Designing an antibody Fv against a Devosia monooxygenase

Our target is the antibiotic biosynthesis monooxygenase from Devosia sp.

Here is its sequence: MSLEPVTIIARIAPKAGRTSQLREVLVAMVAPTNREAGCVVYNLHEHPGEDGPTYSFYEVWLSQAALDEHMKTAHVQGFIDRLEELVEGEIEIERIRLLNDN

And here is the starting Fv, its heavy chain (HC) and light chain (LC) each numbered sequentially: VH: QVQLQQPGAELVKPGASVKLSCKASGYYFRFYDIHWVKQRPGHGLEWIGEIFPLFGSTNYNEKIQKKATLTADKSSSTAFMQLSSLTSEDSAVYYCARSLSSGGPLVWGAGTTVTVSS VL: DILLTQSPAILSVSPGERVSFSCRASQSISNNVHWYQQRTNGSPRLLIKYANQLQSGIPSRFSGSGSGTDFTLSINSVESEDIANYYCQQYTNNTMTFGSGTKLEIK

Co-folded model of the target and the binder:
């Protein structure tokens, strides 16, 4: 089991006409996620665009196991159950590495 | 309708390997664990391990000799279990099962009967 | 690791009788126990989730109770189609375990 921190960016685009509903669901995940023991950073961002805003999460987790557990929580699974209703295409998830020297 | 399709039978020789498939449909495959369970004739249920397809993260039963390697192909919604160095003790029905929630109740495939015979 | 102990190994009853299956956990698992039926040559079927919640499509003669360490599956009037093995299951600390099962026979 790896104990190294994991950093990801998740990008989410709303379906046409569903922006406000998507925003509400994404915002509702922030507080419960920050209460997860393995959560270090969980920041939601709105990205302006010509066809309306899109969203991203910048996330840092204590370990891959912590991130796996996050994906299985009730608050995330509630969002997953509504992907077809609210989200255009798929959620894009990238693993990234911090290059700052701390 | 959630479905987990498994081939019915595999006949293999001692010492060989076999790769068992579990084709999922009816739900978002990437976001739910797939568990694998062994059942020898006349025996109970033995948990082998789990995979979370989104990240490919695996977790194996530490109490048993490791024979299995779990993988998942997100593009085909298929989970795989490869069993290596087979002996007669590995003759069993192998089930895949999808969890309804993390560590929660399971929905099962029909199982694949593996027979290890010379 | 959580050991699930099922007793007895075999229950033999007459049609129409009430039957109860016991599952005991080696430490508290709250309500995180699930029950399965497995008929001969079949795969396990989910009956009860979270100790006492009846799964959709399961006959109401099945019920579950208990919390902590002692759990019970009950069939209030046994039918011939209930001949099967019954297993309890839990998952804690990233480890899934099953009870050894109880076989139900009809006299």
């Amino acid at each position: 089991m790896s104990l190294e921190p994991v950093t990801i960016i998740a990008r989410i685009a709303p379906k046409a006409g569903r922006t406000s509903q998507l925003r509400e669901v994404l915002v509702a995940m922030v507080a419960p996620t920050n209460r997860e023991a393995g959560c270090v950073v969980y920041n939601l961002h709105e990205h302006p665009g010509e066809d309306g805003p899109t969203y991203s999460f910048y996330e840092v987790w204590l370990s891959q196991a912590a991130l796996d557990e996050h994906m299985k929580t009730a608050h995330v699974q509630g969002f997953i159950d509504r992907l077809e209703e609210l989200v255009e295409g798929e959620i894009e998830i990238e693993r990234i590495r911090l290059l700052n020297d701390n | 309708q959630v479905q987990l399709q498994q081939p019915g039978a595999e006949l293999v020789k001692p010492g060989a390997s076999v790769k068992l498939s579990c084709k999922a449909s009816g739900y978002y495959f990437r976001f739910y664990d797939i568990h694998w369970v062994k059942q020898r004739p006349g025996h109970g249920l033995e948990w082998i391990g789990e995979i979370f397809p989104l990240f490919g993260s695996t977790n194996y039963n530490e109490k048993i000799q490791k024979k299995a390697t779990l993988t998942a192909d997100k593009s085909s919604s298929t989970a795989f279990m490869q069993l290596s160095s087979l002996t007669s003790e590995d003759s069993a029905v192998y089930y895949c099962a999808r969890s309804l929630s993390s560590g929660g109740p399971l929905v099962w495939g029909a199982g694949t009967t593996v027979t290890v015979s010379s | 690791d959580i050991l699930l102990t099922q007793s007895p190994a075999i229950l033999s009853v007459s049609p129409g009788e009430r039957v109860s299956f016991s599952c005991r956990a080696s430490q508290s698992i709250s309500n995180n126990v699930h029950w399965y039926q497995q008929r001969t040559n079949g795969s396990p079927r989910l009956l009860i989730k979270y100790a006492n919640q009846l799964q959709s499509g399961i006959p109401s003669r099945f019920s579950g109770s208990g919390s902590g360490t002692d759990f019970t599956l009950s069939i209030n009037s046994v039918e011939s189609e209930d001949i099967a093995n019954y297993y309890c299951q839990q998952y804690t600390n990233n480890t899934m375990t099953f009870g050894s099962g109880t076989k139900l026979e009809i006299k």

Every structure and every effect on binding we discuss comes from computation, and none has been measured.

We begin with HC Y27R + HC L100H, in CDR-H1 and CDR-H3. The starting design has no reliable position on the target, so we cannot say what the old residues touch. What the pair does to predicted binding is strengthen it. HC R27 forms salt bridges with the target's E84 and E90 and a hydrogen bond to the backbone of its G89. HC H100 rests against target Q77 and D81, hydrogen bonding to the latter. Both plausibly suit this acidic surface, though we cannot divide the credit. We carry both forward.

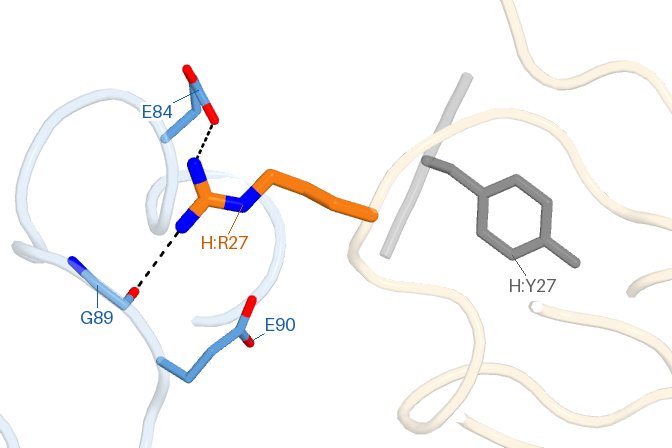
Here is HC Y27R near target E84, G89 and E90, with the old binder laid onto the new pose, the old side chain gray, the new one orange and the target's residues blue. Throughout, dashed lines are the polar contacts of just the one model drawn; the discussion ignores those that don't recur across predictions.

Now take HC H100V, which replaces that histidine beside target Q77 and D81. In simulations of the complex, this variant is predicted to bind far less favorably than the best design so far, and it finds no dependable placement. Valine is short and its side chain cannot hydrogen bond, so it is probably a poor partner for these polar residues.

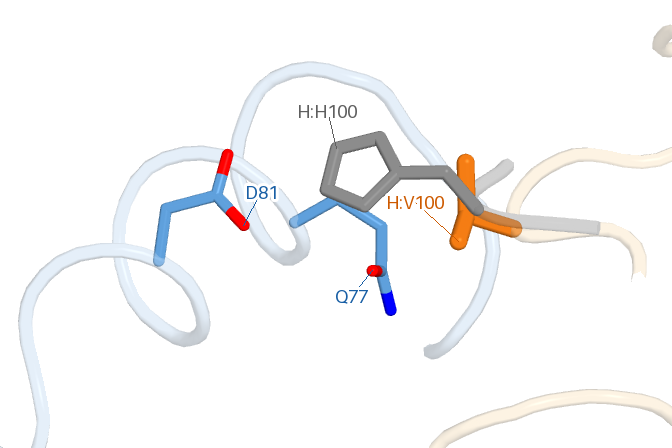
This is HC H100V beside target Q77 and D81.

HC H100L + HC S101G restores the original leucine and removes a serine side chain that also touches target Q77. Put simply, the pair is predicted to make the binder stick much less tightly. The binding position is uncertain again. Leucine, like valine, cannot supply the hydrogen bond to target D81, and glycine may also loosen the loop.

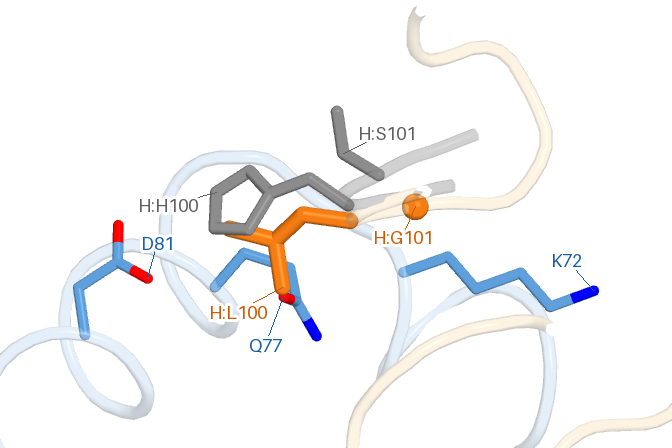
We see HC H100L + HC S101G laid onto the earlier design's pose, with target K72, Q77 and D81.

Next comes HC Y32Q + HC S102H. The tyrosine lies against target Q77 and I80, while the serine sits on target K72, their backbones joined by a hydrogen bond. These replacements make computed binding much weaker. We have no trustworthy structure to inspect. Histidine may crowd the close approach of the backbones, but either replacement could be responsible.

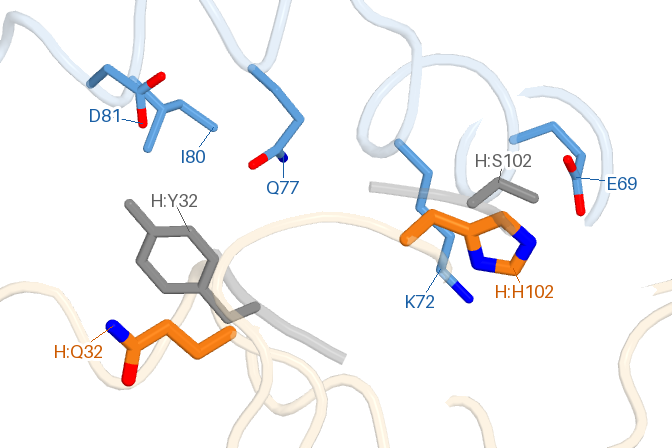
HC Y32Q + HC S102H appears with target E69, K72, Q77, I80 and D81.

HC R27W puts tryptophan in place of the arginine that reaches target E84, G89 and E90. The binder bearing it is expected to stick worse than the best design so far. Its placement is unresolved, but this single replacement suggests that the acidic patch prefers a flexible, positive side chain to a neutral ring.

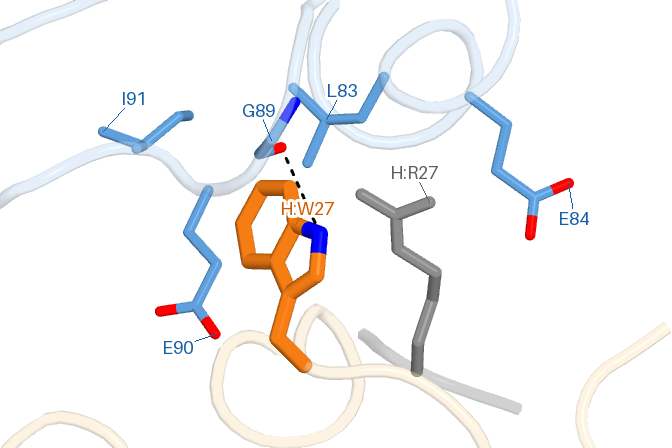
Here is HC R27W among target L83, E84, G89, E90 and I91.

We move to CDR-H2 with HC E50D + HC L54F. The glutamate makes a salt bridge with target K72, and the leucine touches I93 on a target strand. Against the best design so far, this variant loses heavily on predicted affinity, and no clear arrangement emerges. Both replacements keep their chemical class, so size may be the issue: aspartate could fall short of the lysine, or phenylalanine could be too bulky.

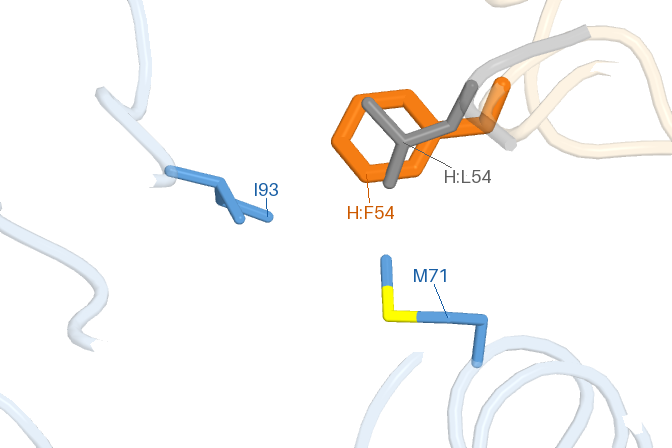
This view shows HC L54F with target M71 and I93.

HC R30T replaces an arginine that pairs with target E90 and hydrogen bonds to the backbone of target I91. What this does to modelled binding is weaken it. We cannot assign new contacts, but threonine has neither the charge nor the reach of arginine, which probably costs it both interactions.

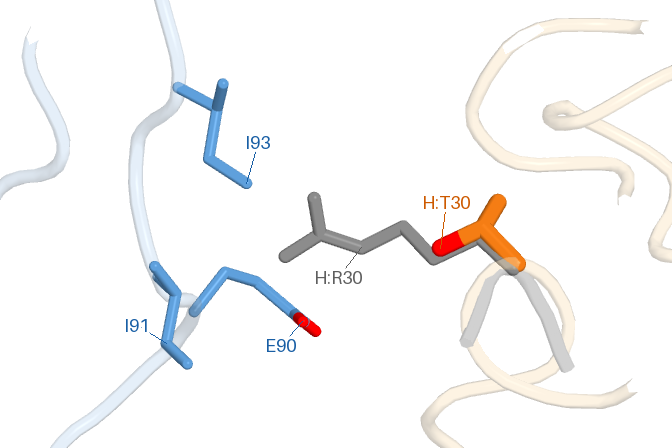
We see HC R30T near target E90, I91 and I93.

HC R30M + HC S102T changes that same arginine along with the serine on target K72. In simulations, the variant is predicted to bind less favorably than the best design so far, with no settled position. Methionine is long but uncharged, which fits a need for the salt bridge, although threonine's extra methyl could also account for the loss.

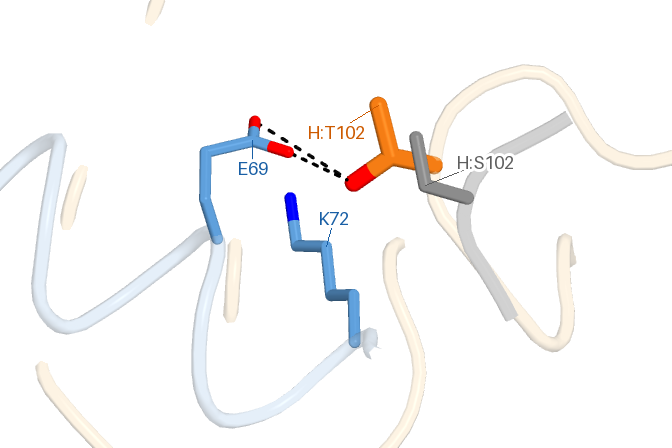
Here is HC S102T next to target E69 and K72.

Consider HC R27K + HC F55P + HC S102L. The arginine faces the acidic patch, the phenylalanine covers Q64, L67 and M71 on a target helix, and the serine meets target K72. Put simply, we expect this binder to stick far less tightly. The complex is too uncertain to read. Proline removes a broad packing surface and constrains the backbone, and leucine adds bulk, so we cannot judge the lysine on its own.

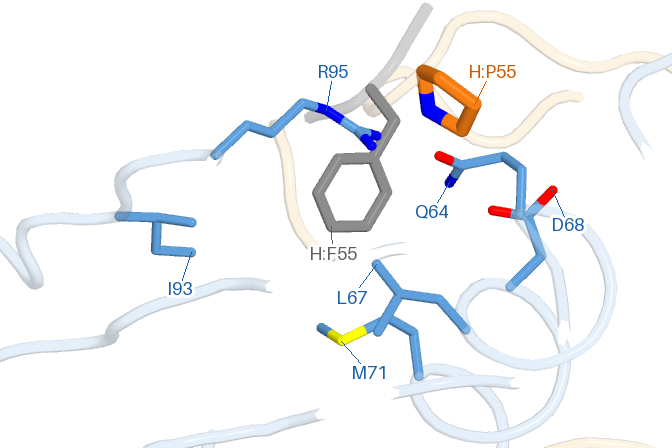
HC F55P is shown with target Q64, L67, D68, M71, I93 and R95.

HC F31Y + HC F55L changes two rings. HC F31 nestles among target M71, I80, L83 and I91, with its backbone hydrogen bonded to target Q77, and HC F55 lies on the helix we just saw. The pair makes predicted binding much weaker and leaves the placement in doubt. Tyrosine may push a hydroxyl into a greasy pocket, or leucine may cover the helix too thinly.

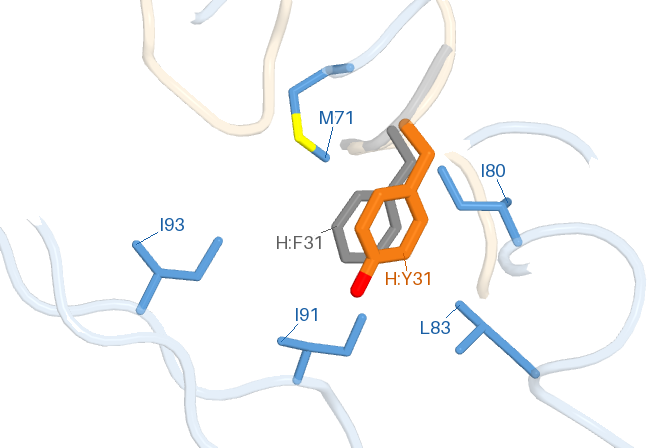
This is HC F31Y amid target M71, I80, L83, I91 and I93.

With HC Y32I + HC S102W, we return to the tyrosine on target Q77 and I80 and the serine on target K72. The binder bearing this pair is computed to stick far worse than the best design so far. No reliable contacts emerge. Tryptophan could be hard to fit where two backbones meet, though this variant cannot separate that from the loss of the tyrosine.

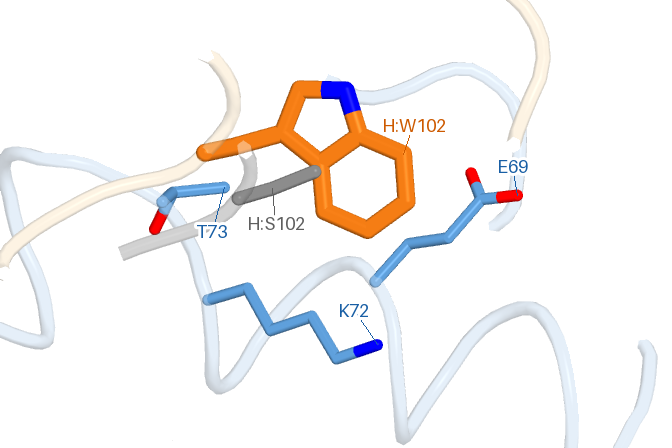
We see HC S102W beside target E69, K72 and T73.

HC F52L replaces a CDR-H2 ring that leans on target M71 and K72. Against the best design so far, this variant wins by a wide margin on predicted affinity. The leucine touches target D68 and M71, and its neighbor HC L54 now reaches that methionine too, while HC D33 loses its salt bridge to target K72. The smaller side chain probably lets the loop settle more snugly on the helix. We keep it.

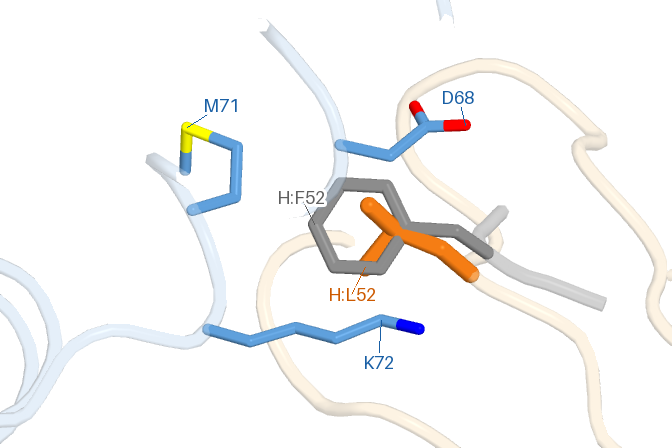
Here is HC F52L with target D68, M71 and K72.

On that design we try HC R27Y + HC S57T + LC T95V. Here the arginine hydrogen bonds to the backbone of target G89, the serine hydrogen bonds to target D68, and LC T95, in CDR-L3, has no lasting target contact. What the combination does to computed binding is weaken it.

HC T57 keeps the hydrogen bond and adds packing against target Q64 and D68, but neither HC Y27 nor LC V95 engages the target steadily. HC Y28 loses its hydrogen bond to the backbone of target E84, HC F31 loses its backbone bond to target Q77, and HC L52 leaves target D68. Losing the arginine is a plausible cause, given the tryptophan result, but it is not isolated here.

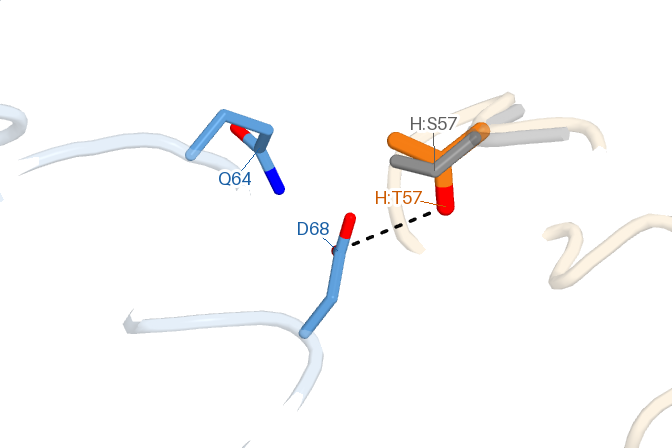
This view shows HC S57T beside target Q64 and D68.

HC D33G removes a CDR-H1 aspartate that now only grazes target K72. In simulations, this variant is computed to bind less favorably than the best design so far. The glycine makes no steady contact, and although HC Y32 gains a hydrogen bond to target D81, HC H100 loses its packing against target Q77 and D81. So the aspartate may matter by holding the neighboring loops in shape.

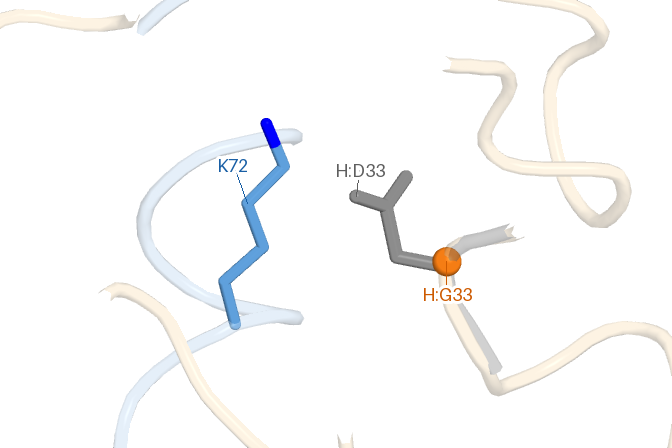
We see HC D33G near target K72.

Now take HC Y32I + HC S101A + LC T95V. The tyrosine touches target Q77 and I80, the serine touches target Q77, and the threonine has no steady partner on the target. Put simply, the combination is predicted to make the binder stick more tightly.

HC A101 rests on target A74, while HC I32 and LC V95 make no persistent target contact. Elsewhere, HC F31 extends its packing to target I93, and LC N94 gains a hydrogen bond to target E69. The two alanines make a sensible nonpolar match, but no one replacement can claim the gain. Notice that HC Y32I and LC T95V both also occur in variants predicted to be weaker, so a group's result need not apply to each member. We carry all three forward.

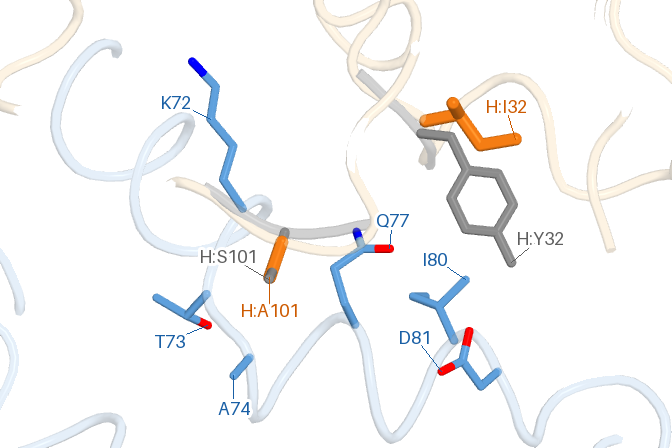
HC Y32I + HC S101A appears with target K72, T73, A74, Q77, I80 and D81.

HC S102T, this time alone, adds a methyl to the serine that touches target K72 and shares a backbone hydrogen bond with it. This makes modelled binding much weaker. Yet threonine keeps both interactions and adds another hydrogen bond to that lysine's backbone, and HC R27 gains bonds to the backbones of target L83 and V87. The contacts do not explain the loss. Perhaps a branched side chain strains the loop.

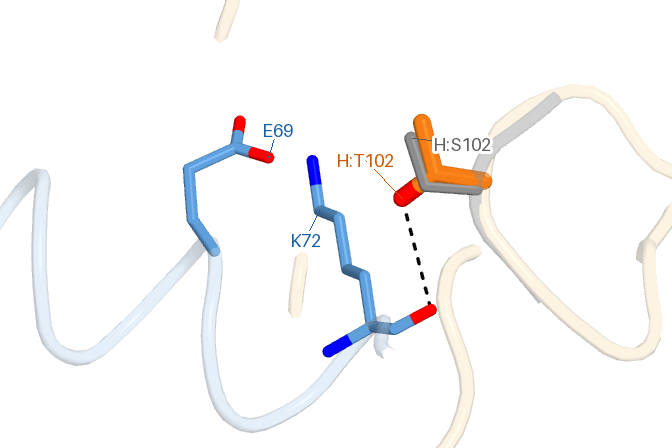
This is HC S102T with target E69 and K72.

Our best design overall, then, carries HC Y27R + HC Y32I + HC F52L + HC L100H + HC S101A + LC T95V. It is predicted to bind far better than the start, and its interface is modelled with confidence.

Here is its sequence: VH: QVQLQQPGAELVKPGASVKLSCKASGRYFRFIDIHWVKQRPGHGLEWIGEILPLFGSTNYNEKIQKKATLTADKSSSTAFMQLSSLTSEDSAVYYCARSHASGGPLVWGAGTTVTVSS VL: DILLTQSPAILSVSPGERVSFSCRASQSISNNVHWYQQRTNGSPRLLIKYANQLQSGIPSRFSGSGSGTDFTLSINSVESEDIANYYCQQYTNNVMTFGSGTKLEIK

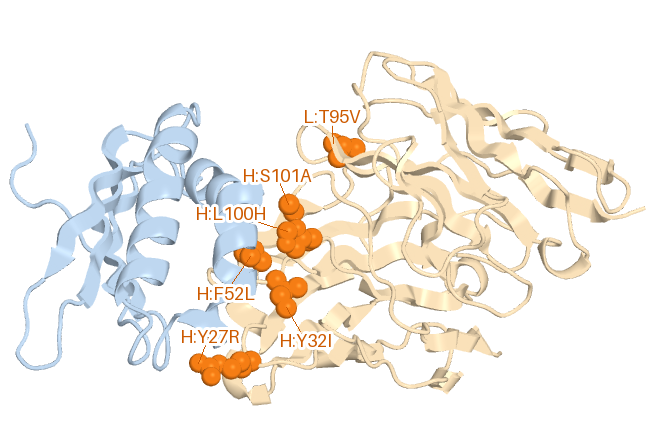
The whole final complex shows the target in pale blue, the binder in pale orange and the side chains that differ from the start as orange spheres.

So what does this target want? The predictions favor an interface carried by the heavy chain, with LC N94 adding a hydrogen bond to target E69. They favor arginines at HC 27 and HC 30, facing target E84 and E90, with HC Y28 lying on target L83 and E84. In the nonpolar center, around target M71 and I93, they favor HC F31, HC L54 and especially leucine over phenylalanine at HC 52, with HC F55 alongside on target Q64 and L67. The preferred polar partners are HC H100 for target D81, HC S57 for target D68, and HC E50 and HC S102 for target K72, supported by HC D33. A small alanine at HC 101 suits target A74.

The predictions argue against neutral replacements for the two arginines, aliphatic side chains at HC 100 and glycine at HC 33. Changes at HC 31, 50, 54 and 55 fare badly too, though we see them only in combination. And they favor keeping serine at HC 102, since every variant with something larger there is predicted to bind worse, even when it gains hydrogen bonds.